The target is tRNA (adenine(37)-N6)-methyltransferase, or possibly one domain of it.

Target sequence: MSDSGVGVGTGDGDGIAAVRESDVVCRPVGRVIGGRAEVVDDHWDRETAVIRLDAEQFGPEALFGLADFSHLEVVFHFDRVAPEKIESGARRPRGNPDWPLVGIFAQRGKNRPNRLGVSRCRILSVEGLDVRVAGLDAVDGTPVLDIKPYLAEFGPRGETVQPGWSVELMRAYYE

Starting nanobody, numbered sequentially along the chain: EVQLVESGGGLVQAGGSLRLSCVASGITLEGGSIAWYRQPPGNERDWVATIWRGITMYADSVKGRFTVSRDNAKNTLYLQMNSLEPEDTATYYCWDLPNKIWGQGTLVTVSS

Structure prediction before any mutation:
Amino acid sequence: MSDSGVGVGTGDGDGIAAVRESDVVCRPVGRVIGGRAEVVDDHWDRETAVIRLDAEQFGPEALFGLADFSHLEVVFHFDRVAPEKIESGARRPRGNPDWPLVGIFAQRGKNRPNRLGVSRCRILSVEGLDVRVAGLDAVDGTPVLDIKPYLAEFGPRGETVQPGWSVELMRAYYE
Amino acid sequence: EVQLVESGGGLVQAGGSLRLSCVASGITLEGGSIAWYRQPPGNERDWVATIWRGITMYADSVKGRFTVSRDNAKNTLYLQMNSLEPEDTATYYCWDLPNKIWGQGTLVTVSS
């Protein structure tokens, strides 16, 4: 275990709490290039962007075989969400008064503990350290923590259900 | 001292060829990822080619024209550039990922 108990400078910055031994620390593997400049809630399916892996960590061999898949799962960090906006209990999705109070883990809103986003997007091309994608719901500059090819076997088994408020919310999300 | 030194750049007419060399000293070029990048005037540094465990990879813009290779005995990475175009004008850098070292660069100018 690397030691966080020795107070490495990366965890003890201005405005950032010290890293504790029990914490899990992630180093971004890359960043989003292009796409939207601002955080907005909807219309993501039309967006294209590039996920660029960090050349100081990876060579293009890390992406061997990825172009054989049609879809990619991306784990990214909502780094622009202010710490004071993070909800650890419940809130109405998007603050919509017509929707019920919903626990933060029963929704996918960005104002959540650890600020992780998980998205599935189409792979358009892979070249060098770049993966060009469509439908990634992250803005330019967003840190990418991991990418995985989408395997149909990890999709839901059987019929899925979701509450009416979530169907309403998703109506425009990717259009 | 540990360093990568590129050489072989220069002025060449369109359609011509150049061979770039990147000599490592103070380290051994390993089977990990080692690459050529280039920075056109006024632009960002772009990936050109990589060799990893004997496998070669190329940017689409140079595929079929450039060949990357490594001579382990000479601790040297090469880039053979054929059918050069003005768009290939750039400073070329080698990058050794395992040791996280950039070379100083060698300028290639392709005149029309």

All the structures and binding effects described here are computed predictions, not measurements.

Is S33→G together with I55→E an upgrade over the starting binder?

No, it's a large predicted downgrade. In the starting design, S33 in CDR1 hydrogen-bonds to the target's E61, and I55 in CDR2 rests against the target's F64. Glycine has no hydroxyl to offer, and glutamate brings a negative charge to a greasy contact on an acidic surface. The variant finds no reliable docked position, and either substitution could be responsible.

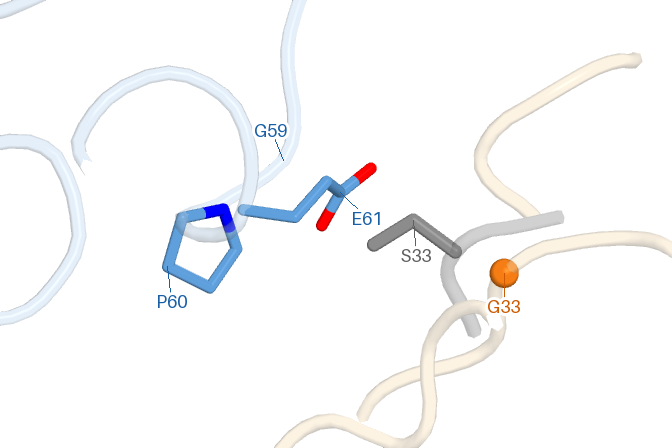
S33→G is overlaid on the earlier pose near the target's G59, P60 and E61, with the old side chain gray, the new one orange and target residues blue. The close-ups each come from a single predicted structure, whose polar contacts are dashed; the text counts only contacts that most of the models share.

Does A59→R help or harm binding?

It helps, by prediction, and this variant becomes the current lead. The binder's A59, in CDR2, only grazes the target's E127. Arginine lies against that glutamate and forms a salt bridge with it, while the binder's neighbouring D60 stops packing there. The likely benefit is a long, positive side chain next to an acidic residue that otherwise faces the like charge of D60.

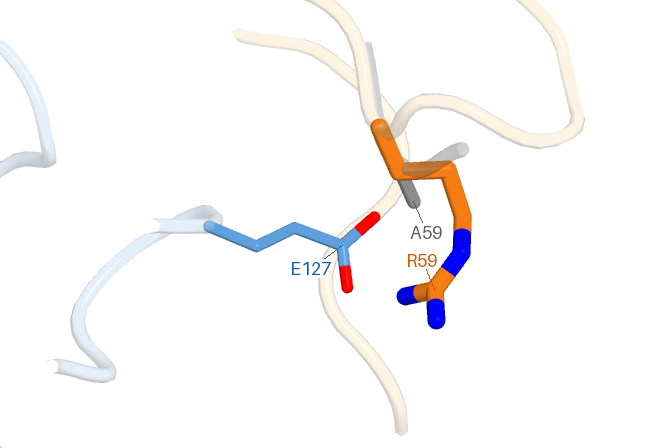
A59→R is shown beside the target's E127.

Is the pairing of W52→G and K100→L favourable or unfavourable?

It is predicted to be strongly unfavourable. In the current lead, W52 in CDR2 packs against the target's E61, and K100 in CDR3 against the target's E56. Glycine removes a whole aromatic side chain, and leucine removes a positive charge next to an acid. No convincing complex emerges, and this variant cannot tell the two losses apart.

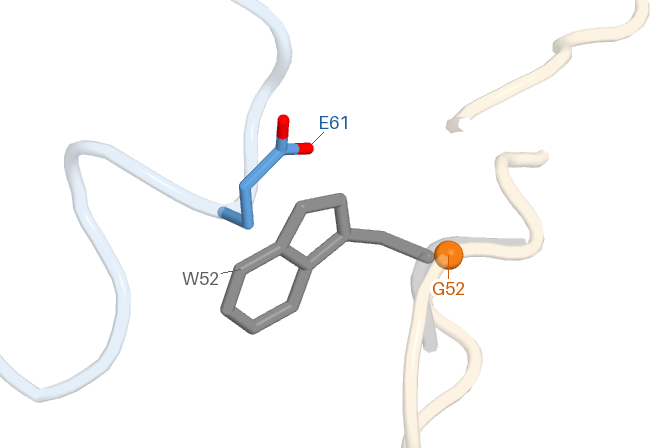
W52→G is overlaid on the earlier pose next to the target's E61.

True or false: relative to the current lead, W52→K would favour binding.

False; it is expected to disfavour binding heavily. Lysine might seem a natural partner for the target's E61, but the model can no longer place the binder with confidence. This suggests that the broad, flat surface tryptophan lays against E61 matters more here than an opposite charge on a thin, flexible chain.

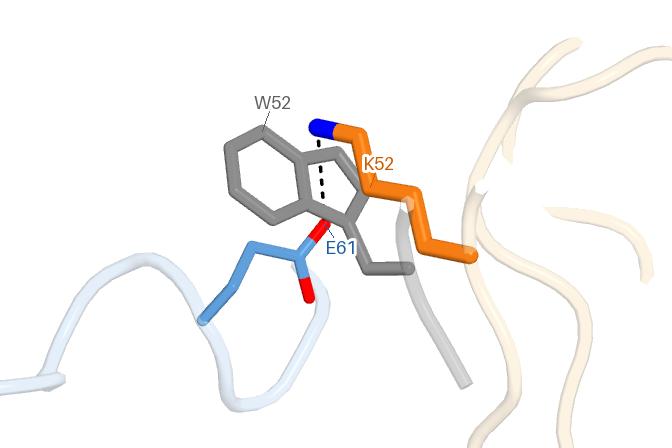
W52→K is shown with the target's E61.

Say we engineer R59→P into the binder. Gain, loss, or no real change?

A predicted loss. Proline still touches the target's E127, but it cannot make arginine's salt bridge. Since arginine outperforms both alanine and proline here, its charge probably contributes, although proline may also strain the binder's backbone.

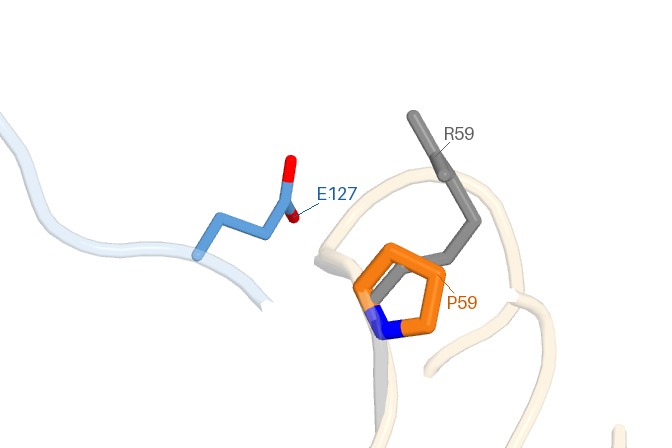
R59→P is shown alongside the target's E127.

Would L97→W be an upgrade over the current lead?

No, it's a steep downgrade in the model. The binder's L97, in CDR3, nestles against three consecutive target residues, E56, Q57 and F58. With tryptophan there, no dependable binding pose is found. Both side chains are hydrophobic, so the likeliest explanation is that the double ring is too large for the space leucine fills.

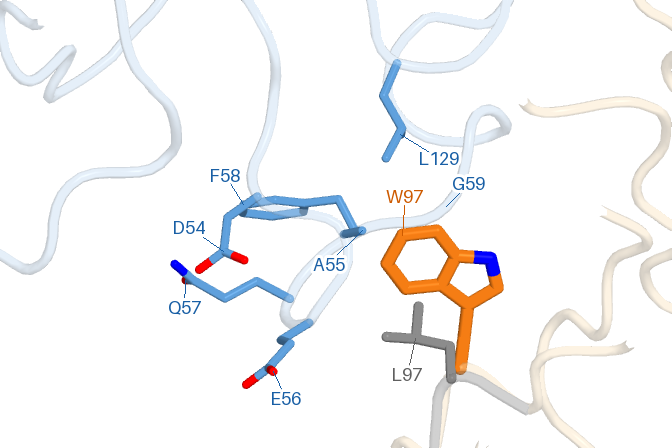
L97→W is overlaid on the earlier pose among the target's D54 to G59 and L129.

Tell me plainly: does S33→R help or harm?

It harms predicted binding, and badly. The binder gives up serine's hydrogen bond to the target's E61 and no longer docks in a trustworthy way. Arginine could in principle pair with that glutamate, but it is far longer than serine and may simply not fit so close to the target's loop.

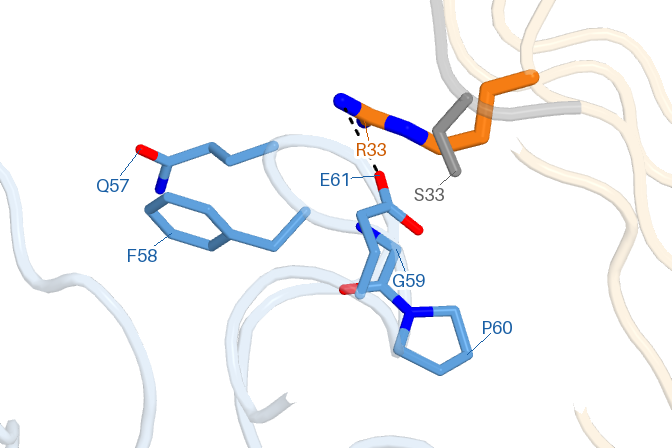
S33→R is shown by the target's stretch from Q57 to E61.

Are S33→F and L97→R, made together, favourable or unfavourable?

They are computed to be very unfavourable. Phenylalanine cannot repeat serine's hydrogen bond to the target's E61, and arginine puts a charge where leucine fits against the target's E56, Q57 and F58. The complex becomes too uncertain to read new contacts from, and the pair alone does not show how the harm is divided.

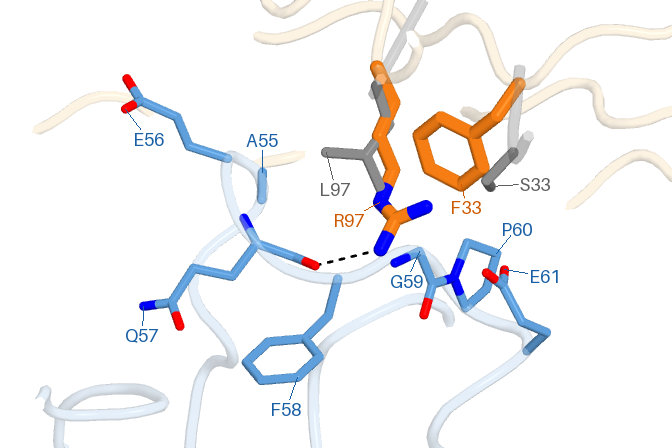
L97→R and S33→F are shown along the target's A55 to E61.

True or false: L97→K would improve on the current lead's binding.

False; the prediction is much poorer. Leucine's contacts with the target's E56, Q57 and F58 give way to an unresolved pose, despite the acid that lysine might have paired with. Taken with the tryptophan result, this points to a site that prefers a compact, nonpolar side chain.

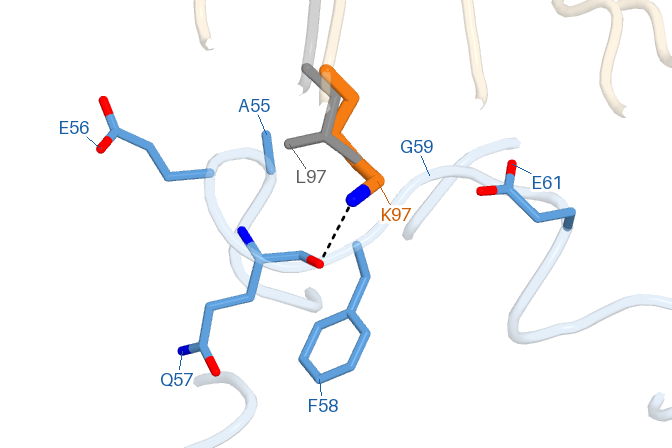
L97→K is shown near the target's A55 to G59 and E61.

Suppose the binder carries S33→F alone. Is that a gain, a loss, or no real change?

A large loss is predicted. The ring has no way to hydrogen-bond to the target's E61, and the binder fails to settle on the target even with its L97 intact. Phenylalanine and arginine differ in chemistry but share bulk, so crowding at position 33 is a plausible common cause.

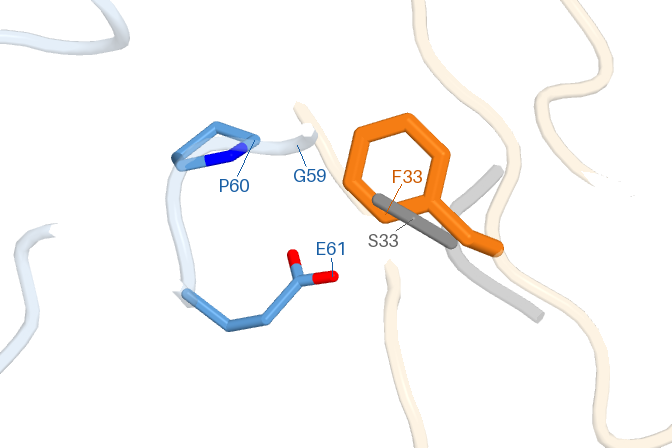
S33→F is shown facing the target's G59, P60 and E61.

Is S33→Y with R59→H an upgrade?

No, it's a severe computed downgrade, with no credible docking. Tyrosine keeps a hydroxyl but holds it much farther out than the serine that bonds to the target's E61. Histidine is shorter than arginine and mostly uncharged, making it a poor stand-in for the salt bridge to the target's E127. The result fits the other bulky replacements of S33, though neither substitution is isolated here.

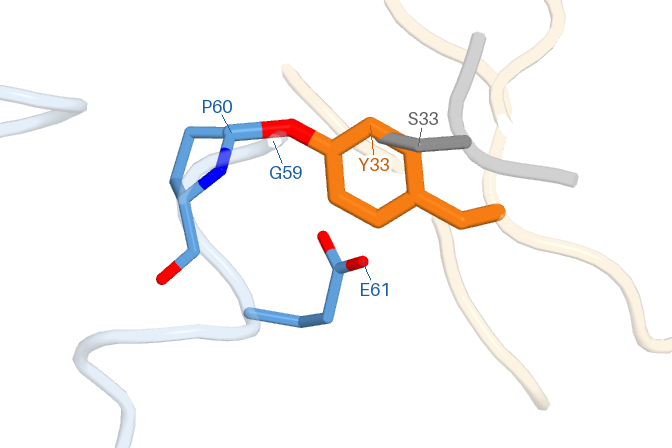
S33→Y is shown close to the target's G59, P60 and E61.

Does W52→F help the binder or harm it?

Neither, really: predicted binding is about the same, and the current lead stays. Phenylalanine packs against the target's E61 as tryptophan does, although elsewhere the binder's W95 loses its hydrogen bond to the backbone of the target's A55. Set beside the lysine result, this suggests that position 52 needs an aromatic face, and that one ring is enough.

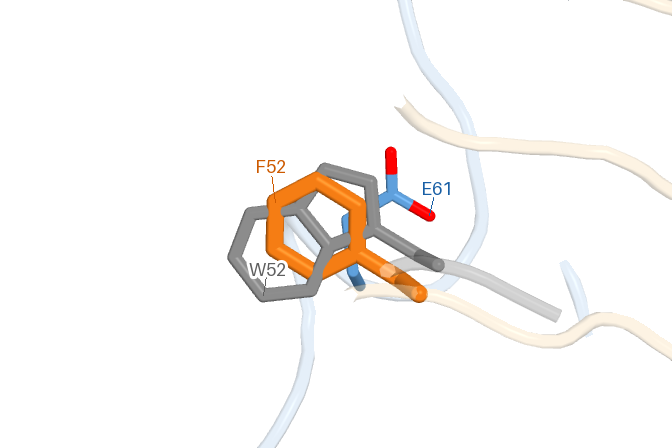
W52→F is shown against the target's E61.

Is W95→E favourable or unfavourable for binding?

Unfavourable, by a wide predicted margin. The binder's W95, in CDR3, leans on the target's E56 and donates a hydrogen bond to the backbone of the target's A55. Glutamate offers neither the ring nor the donor, and it would probably repel E56. The model arrives at no firm arrangement of the two proteins.

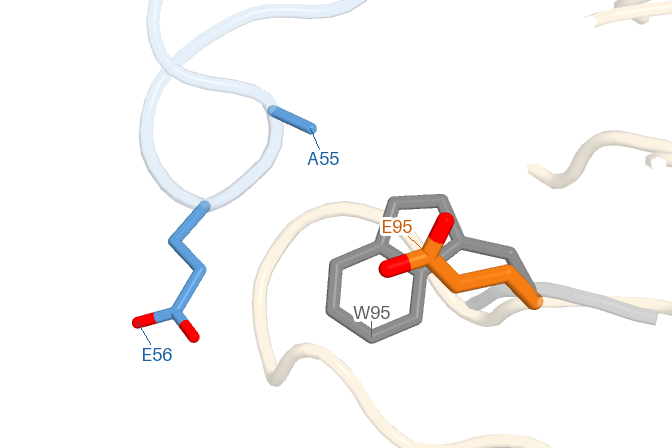
W95→E is overlaid on the earlier pose beside the target's A55 and E56.

True or false: I34→N combined with M57→F would favour binding.

True, as modelled, and the variant becomes the current lead with both substitutions. The binder's position 34, in CDR1, has no consistent target contact before or after. In CDR2, the binder's M57 packs against the target's P60 and E61, and phenylalanine keeps both contacts while also reaching the target's F64. A ring suits a patch of proline and phenylalanine, which may explain the gain, but M57→F is not tested alone and cannot take sole credit.

Other contacts shift too. The binder's D60 packs against the target's E127 again, R59 loses both its packing and its salt bridge there, and W95 loses its hydrogen bond to the target's A55. The predicted improvement comes despite those losses.

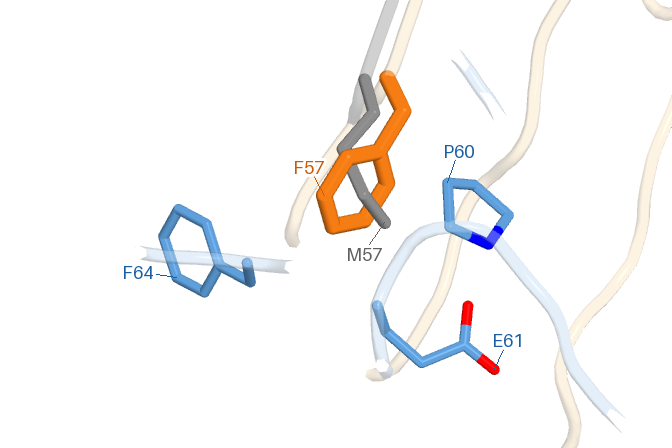
M57→F is shown with the target's P60, E61 and F64.

Say we put K100→A into the current lead. Gain, loss, or no real change?

A loss, according to the prediction. The binder's K100 lies against the target's E56, whereas alanine makes no lasting contact with the target. Lysine's reach probably matters, and its charge may help near the acid, although no salt bridge is modelled.

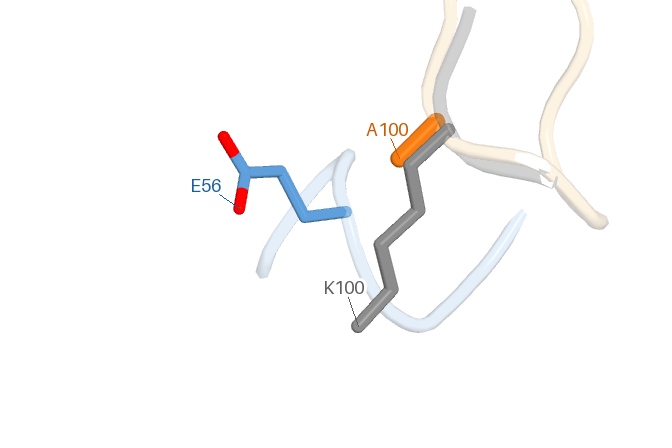
K100→A is shown near the target's E56.

Which design comes out best overall?

It is the one carrying A59→R, I34→N and M57→F. Its predicted binding is far better than the starting nanobody's, and its interface is modelled with moderate confidence.

Final sequence: EVQLVESGGGLVQAGGSLRLSCVASGITLEGGSNAWYRQPPGNERDWVATIWRGITFYRDSVKGRFTVSRDNAKNTLYLQMNSLEPEDTATYYCWDLPNKIWGQGTLVTVSS

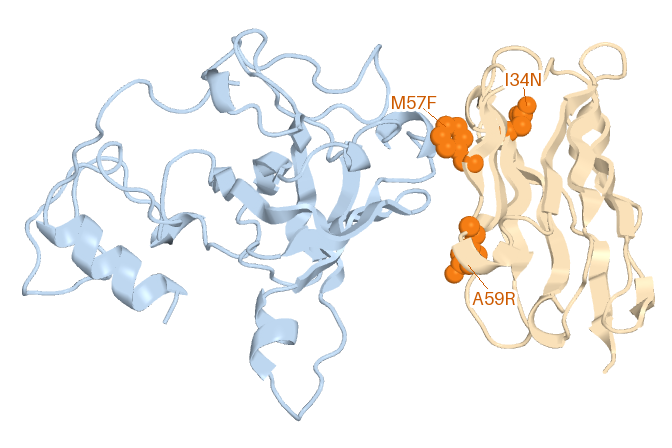
The final complex is shown with the target pale blue, the binder pale orange and the side chains that differ from the start as orange spheres.

What does this target want from a binder?

The predictions favour close shape matching over an acidic surface with a small hydrophobic patch. At the target's E61, they favour a small hydrogen-bonding serine at binder position 33 and an aromatic ring, tryptophan or phenylalanine, at 52. The patch formed by the target's P60 and F64 is covered by the binder's W47, T50, I55 and F57. Along the target's E56 to F58, the preferred binder residues are tryptophan at 95, a compact leucine at 97 and a long lysine at 100.

Near the target's E127, arginine is the best residue tried at binder position 59, though its salt bridge is absent from the final model, where the binder's D60 makes the contact through packing and a backbone hydrogen bond.

The predictions argue against bulk at binder positions 33 and 97, glutamate at 95, proline at 59 and trimming 100 to alanine. They also discourage adding positive charge merely because an acid is nearby: arginine at 33 and lysine at 52 or 97 each fare far worse than the residue they replace.